We start with a minibinder of 78 residues, sitting against phosphoglycerate mutase from Salinimicrobium, or possibly one domain of that enzyme. Every structure and every change in binding here is a computer's prediction, and none has been measured.

Here is the target sequence: MTAFLIYVFSLFSLGTPSEEMNQEKMTTYYFIRHAEKDTSDPQDKDPHLTEAGLQRAHKWAEVFKEVEFDVIFSSDFNRTRKTAQIIADSQEKSVEFYDPKKLNDEEFQKRSAGKTVLVIGHSNTNPHFVNLLIGEKKYQDISEEESGSLFIVHAFPSGTKTSEVLYIN

And here is the starting binder: MDIKKLSLEQAKELKNSMTLEHETLLAQYIDGKYGDGPSEDLTDEEIASALREFFEEAVENNEIPQESVDKYLAKYER

Here is the predicted structure of the unmutated complex.
Amino acid sequence: MTAFLIYVFSLFSLGTPSEEMNQEKMTTYYFIRHAEKDTSDPQDKDPHLTEAGLQRAHKWAEVFKEVEFDVIFSSDFNRTRKTAQIIADSQEKSVEFYDPKKLNDEEFQKRSAGKTVLVIGHSNTNPHFVNLLIGEKKYQDISEEESGSLFIVHAFPSGTKTSEVLYIN
Amino acid sequence: MDIKKLSLEQAKELKNSMTLEHETLLAQYIDGKYGDGPSEDLTDEEIASALREFFEEAVENNEIPQESVDKYLAKYER
């Protein structure tokens, strides 16, 4: 009896959650790609959303109407910013920015810990961002034709992480 | 590093063969240099140039061992 209690206490002391983000609540992340971009000018490196893209962004706002976000992150491109802004407006929230050159950096982790987070990103960086969060190469780049991906990640105080991907089209 | 051209499909295959750590460095490099460039915004030559430049810099900075780069690129040289 006594040896078992000491062993259990030692395991908790050696593997404390202090090595994870210091959070008392589960963190939930939602990752979506920017909506459809205008491809009519191949020289435009920062295209705006098409009319279909605007309609998809409003569809996302409807999809998330029962999910209150604490933080809405976007990379700083016309297509991601507009997608994020439409959703943020529907919840009377503002958009914050992350640096796609510093995925899952310390500032992002601190801002997100224990919260419900929406991230608007890209076909290449979103699956990579999720892979970083879960610590394994589970997902590959999204097809360029796929605009409806939704990754959902739960990060528990224990350090356990779960992820799934859905396609809303 | 003697990579002349890589198709988008070959670049994806290459990325999938990399460790999570090394692929992270590549993603950060690409985003820093091109912003979010959808892959179809780059020509095969631009893709090859970006990868060559990345790997050369990563080896020079001791971020990726030359041996690992050699393994990643083995089937794409020429």

The binder lays its second helix along the target, with Leu20 and Glu23 beside target Lys137, Ala27 against target His128, and Asp31 against target Pro100. Just before that helix, its Lys15, Asn16 and Met18 make backbone hydrogen bonds to target Lys137. Just after it, binder Asp36 pairs with target Arg79. Each design makes one swap in the best binder so far, which I'll call the parent.

Let's begin with glutamate 23 to aspartate, in the second helix. The glutamate leans on target His128 and forms a salt bridge with target Lys137. This variant should, by prediction, bind more tightly than the parent. Aspartate keeps those contacts and also packs against Lys137. The binder shifts, gaining contacts with target Phe77 and Asn124 while its Thr24, Ala27 and Gln28 lose some packing. Perhaps the same charge on a shorter side chain lets it settle more comfortably. We carry Asp23 forward.

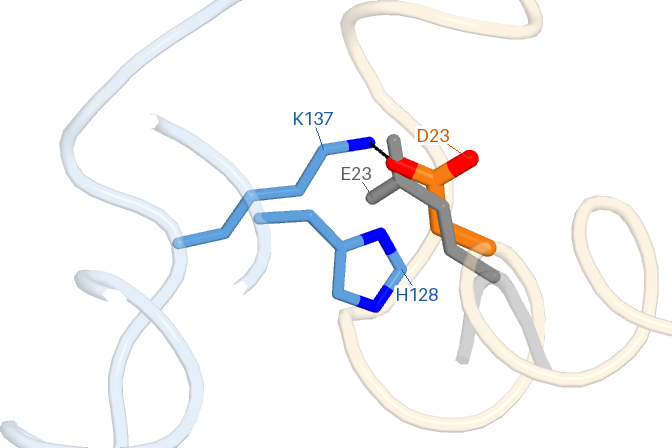
Glutamate 23 to aspartate, with the old side chain in gray, the new one in orange, and target His128 and Lys137 in blue. Dashes in these pictures mark polar contacts in a single prediction; a bond that most other predictions lack is treated as absent in the text.

Next is methionine 18 to arginine, in the loop before the second helix, where methionine makes a backbone hydrogen bond to target Lys137. Placed in the parent, this swap shifts predicted binding sharply for the worse. The binder can no longer be positioned reliably, so I have no new contacts to explain why. A residue that binds through its backbone may still need its side chain.

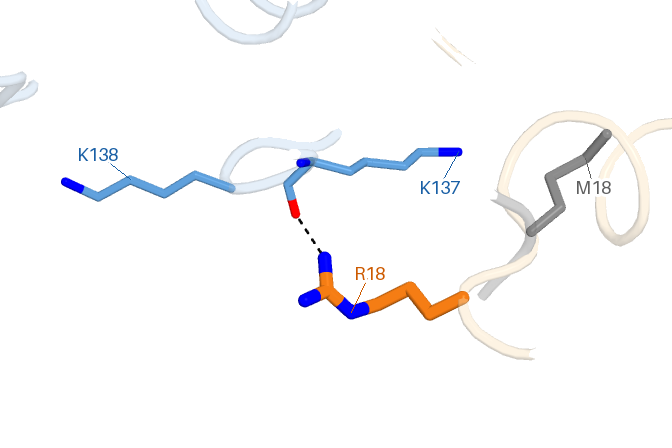
Methionine 18 to arginine, beside target Lys137 and Lys138.

Now take aspartate 23 to glutamine. The aspartate touches target His128 and pairs with the positive charge of target Lys137. There is reason to expect weaker binding from this swap. No trustworthy arrangement of the complex emerges, but glutamine is both longer and neutral, and either difference could matter beside a lysine.

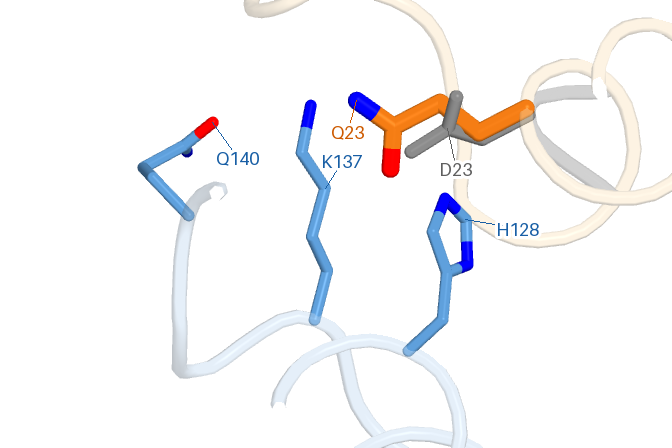
Aspartate 23 to glutamine, with target His128, Lys137 and Gln140.

What about leucine 20 to proline? Early in the second helix, this leucine rests on target Asn131, Leu132 and Gly135. The computed verdict is a badly impaired binder. Its placement is too uncertain for us to read contacts, though proline has less reach than leucine and constrains the backbone, which could unseat this end of the helix.

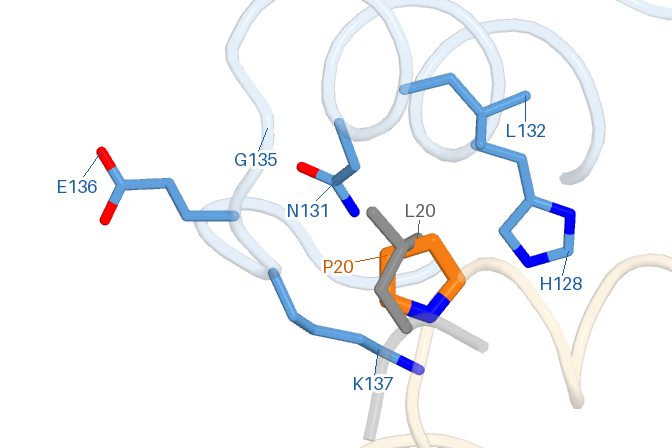
Leucine 20 to proline, among target His128, Asn131, Leu132, Gly135, Glu136 and Lys137.

Over in the first helix we have asparagine 16 to leucine. The asparagine makes a backbone hydrogen bond to target Lys137 and lies against target Gln140. This variant is expected to bind about as well as the parent. Leucine keeps both contacts, suggesting that neither needs the side-chain amide. We keep the asparagine.

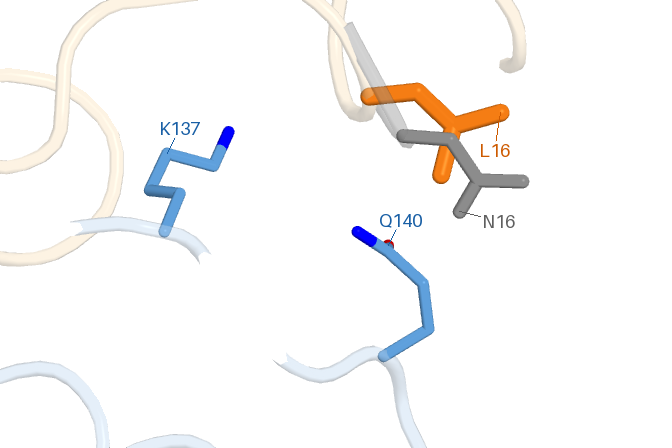
Asparagine 16 to leucine, with target Lys137 and Gln140.

Next door is lysine 15 to glutamine, at another residue whose backbone bonds to target Lys137. Put into the parent, it leaves modelled binding roughly where it was. The hydrogen bond survives, so the positive charge seems to add little here, and the parent stays as it is.

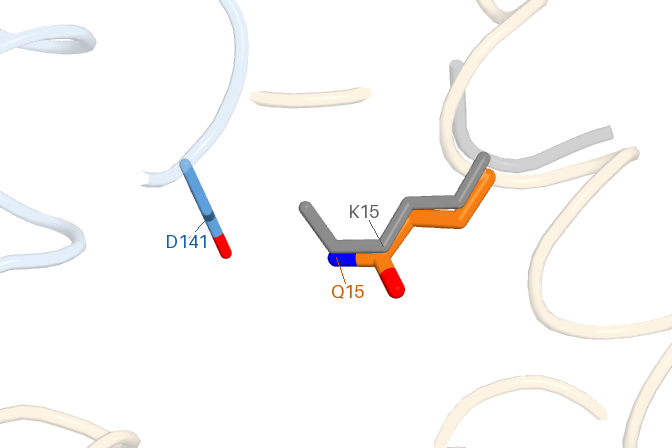
Lysine 15 to glutamine, with target Asp141.

Now we move along the second helix for aspartate 31 to phenylalanine. In this parent, the aspartate rests against target Lys101. We have reason to expect much stronger binding. The ring nestles among target Phe77, Pro100, His122 and Thr125, and the binder shifts. Its Ala27 returns to target His128 and its Gln28 bonds to the backbone of target Lys101, although its Asp23 gives up the salt bridge. Most likely, a patch lined with rings welcomes an aromatic side chain far more than a charge that prefers water. Phe31 joins Asp23 in the parent.

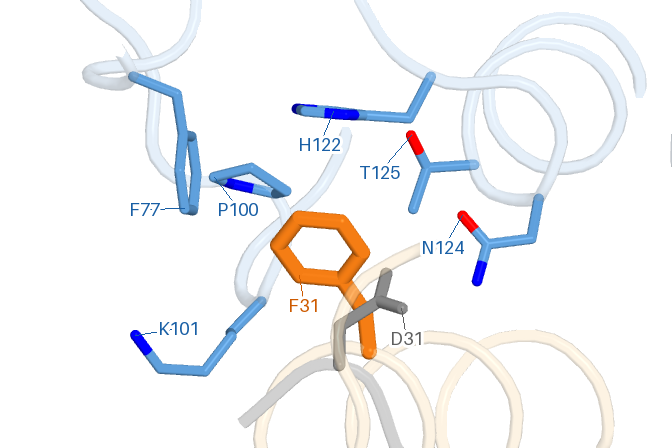
Aspartate 31 to phenylalanine, with the old binder laid onto the new pose, amid target Phe77, Pro100, Lys101, His122, Asn124 and Thr125.

In the loop after that helix comes glycine 35 to proline. The glycine makes a backbone hydrogen bond to target Asn124. Our predicted verdict is a far poorer binder. Proline finds no lasting contact, and neighbouring Asp36 loses its salt bridge to target Arg79 and its hydrogen bond to target His122. Proline lacks an amide hydrogen and glycine's flexibility, so it probably distorts the loop.

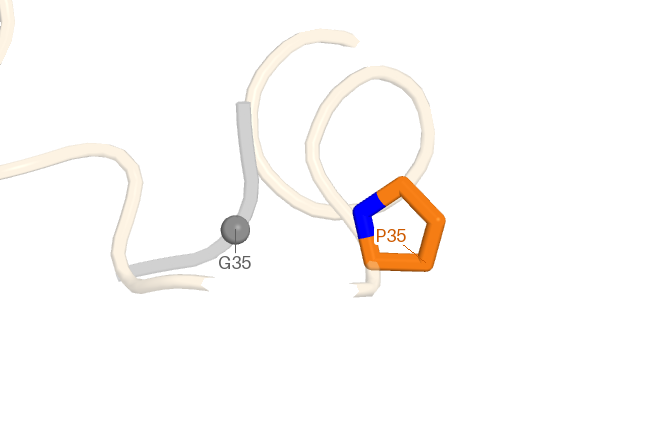
Glycine 35 to proline, with the old binder laid onto the new pose.

Consider leucine 20 to lysine. The leucine now touches target Asn131, Leu132, Gly135 and Lys137. As modelled, this variant should bind less tightly than the parent. Yet lysine keeps those neighbours and adds target Glu136, and binder Asp23 recovers its salt bridge. The contacts alone don't explain the loss, though partly burying a charge where leucine sat may be costly.

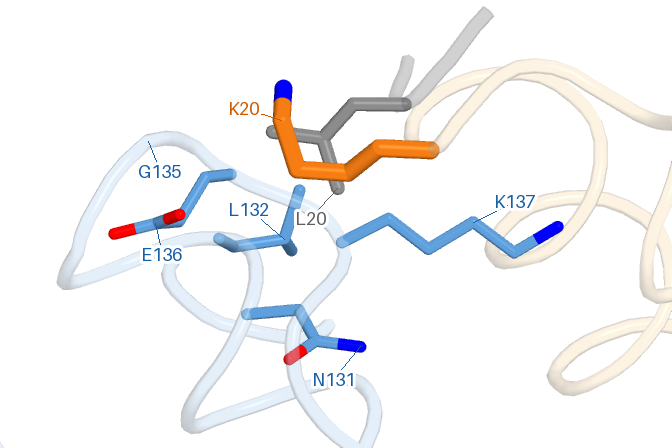
Leucine 20 to lysine, with target Asn131, Leu132, Gly135, Glu136 and Lys137.

Then there is glycine 32 to aspartate, late in the second helix, where glycine just grazes target Lys101. In the parent, this swap moves predicted binding unfavorably. The aspartate forms a salt bridge with Lys101, but the binder shifts, its Ala27 leaving target His128 and its Gln28 letting go of Lys101. The new charge pair apparently fails to repay what it displaces.

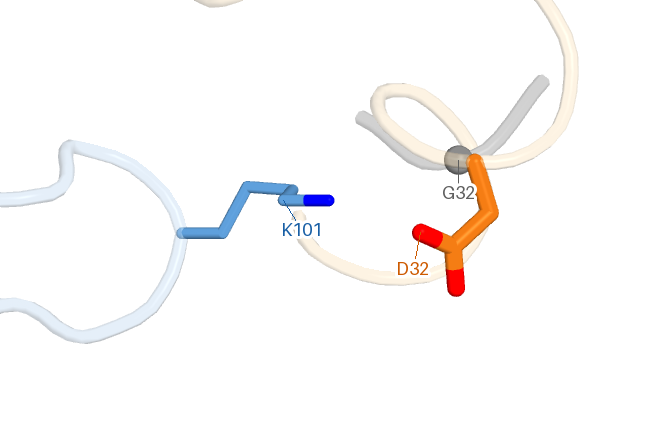
Glycine 32 to aspartate beside target Lys101, with the old binder laid onto the new pose.

Lysine 71 to glutamate reverses a charge in the fourth helix, at a residue with no consistent target contact. We can expect binding that is neither appreciably stronger nor weaker. Glutamate doesn't engage the target either, which is presumably why, and the swap isn't kept.

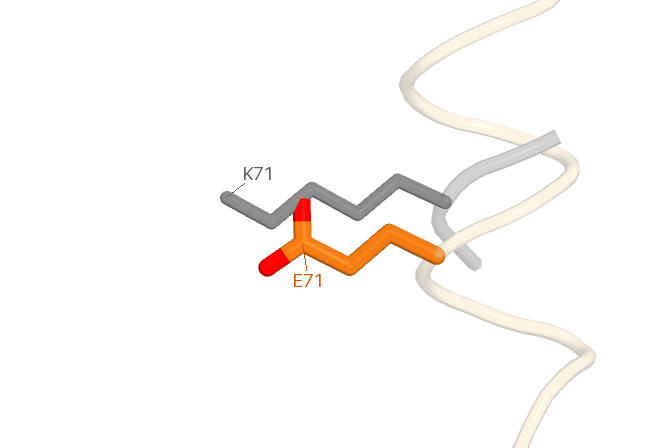
Lysine 71 to glutamate on the binder.

Back in the second helix, we have aspartate 23 to tryptophan. Here the aspartate simply packs against target Lys137. The computed verdict is an impaired binder. Tryptophan reaches target His128, Lys137 and Gln140, but binder Lys15 loses its backbone bond to Lys137, and binder Leu20 comes off target Leu132. Bulk may be crowding out nearby contacts, which would fit aspartate also outperforming the longer glutamate and glutamine.

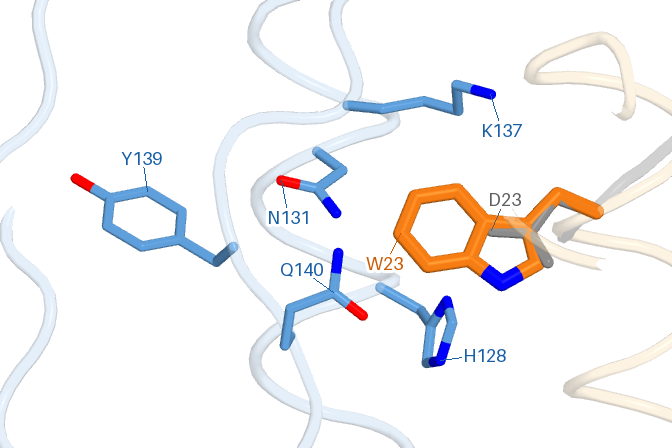
Aspartate 23 to tryptophan, with target His128, Asn131, Lys137, Tyr139 and Gln140.

Now for glutamine 28 to arginine, in the same helix. The glutamine lies against target Lys101 and Leu103 and hydrogen bonds to the backbone of each. This variant is predicted to bind far less tightly than the parent. Arginine keeps the bond to Lys101 but loses the rest, and gains elsewhere don't compensate. Glutamine's amide can both donate and accept hydrogen bonds, whereas arginine's side chain only donates, so it is probably a poorer match for this stretch of backbone.

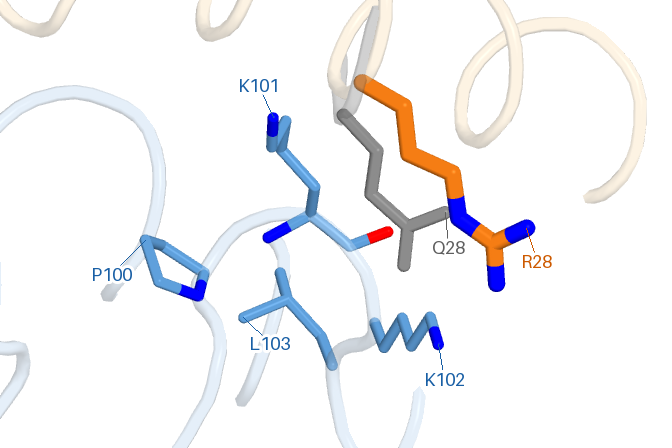
Glutamine 28 to arginine, with target Pro100, Lys101, Lys102 and Leu103.

Leucine 20 to proline comes up again, now in the parent carrying Phe31, where leucine contacts target Asn131, Leu132, Gly135 and Lys137. In this setting, the swap pushes computed binding steeply downward. This time we can see proline touching target Glu136 and Lys137, having left Asn131, Leu132 and Gly135. Together with the lysine result, that suggests this patch wants a nonpolar side chain with some reach.

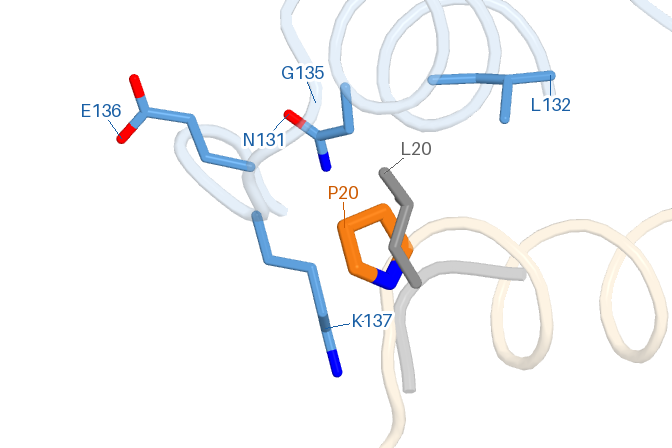
Leucine 20 to proline, with target Asn131, Leu132, Gly135, Glu136 and Lys137.

Take alanine 27 to isoleucine, midway along the second helix, where alanine meets target His128. There are grounds to expect much weaker binding. Isoleucine still touches His128, but the binder moves, and its Gln28 loses its packing on target Lys101 and its hold on target Leu103. My reading is that the larger, branched side chain wedges the helix out of position.

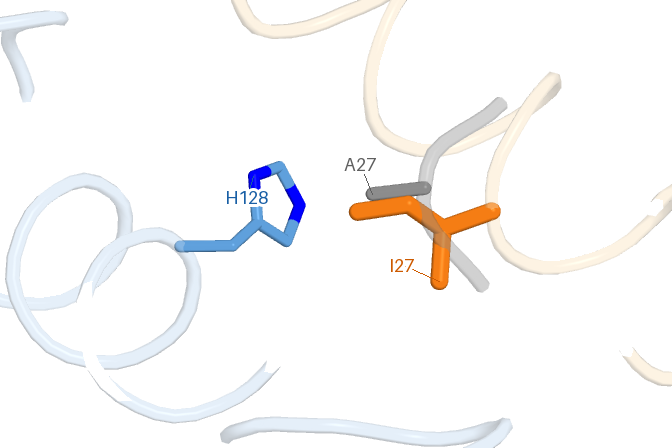
Alanine 27 to isoleucine, beside target His128.

Now threonine 19 to serine, in the loop before the second helix, where threonine only brushes target Lys137. The predicted verdict is an essentially equivalent binder. Serine makes the same glancing contact, so the missing methyl group seems unimportant, and the parent is unchanged.

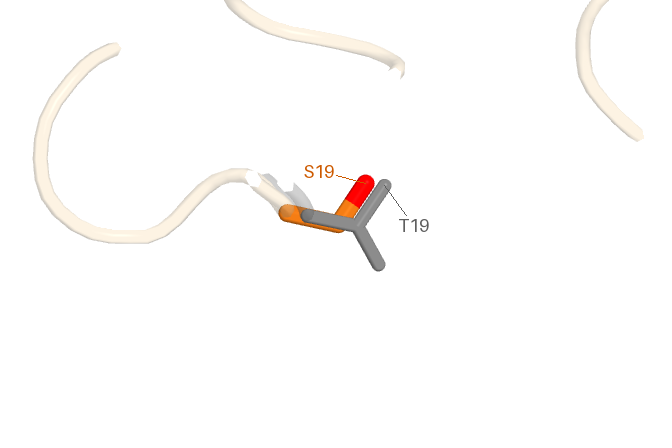
Threonine 19 to serine on the binder.

So the best design overall carries glutamate 23 to aspartate and aspartate 31 to phenylalanine. It is predicted to bind far better than the starting binder, and its interface is modelled with confidence.

Here is its sequence: MDIKKLSLEQAKELKNSMTLEHDTLLAQYIFGKYGDGPSEDLTDEEIASALREFFEEAVENNEIPQESVDKYLAKYER

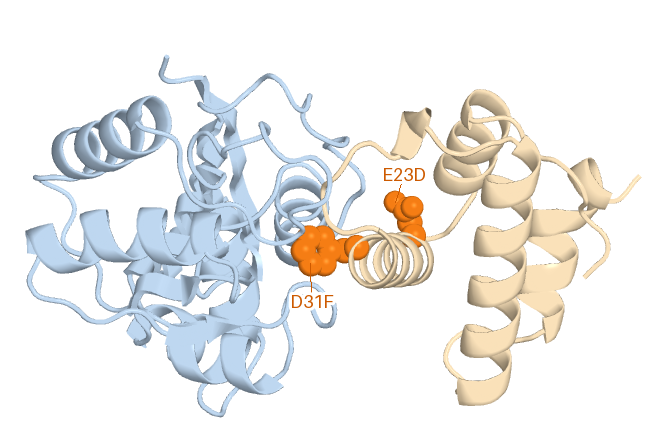
The whole final complex, with the target in pale blue, the binder in pale orange, and its changed side chains, Asp23 and Phe31, as orange spheres.

What does this target want from a binder? The predictions favor an aromatic ring at binder position 31, against target Phe77, Pro100, His122 and Thr125. Along the same helix, they favor leucine at 20 for the patch around target Leu132, a short aspartate at 23 beside target Lys137, a small alanine at 27 against target His128, and glutamine at 28 to bond with the backbone of target Lys101 and Leu103.

On one flank, binder residues 15, 16 and 18 hold target Lys137 through their backbones, and the predictions tolerate the swaps tried at 15 and 16 while favoring methionine over arginine at 18. On the other, they favor glycine at 35, which bonds to target Asn124 while binder Asp36, itself never varied, engages target His34, Lys37, Arg79 and His122. They argue against proline at 20 or 35, positive charge at 18, 20 or 28, extra bulk at 23 or 27, and a salt bridge from position 32 that comes at the expense of the helix's existing contacts.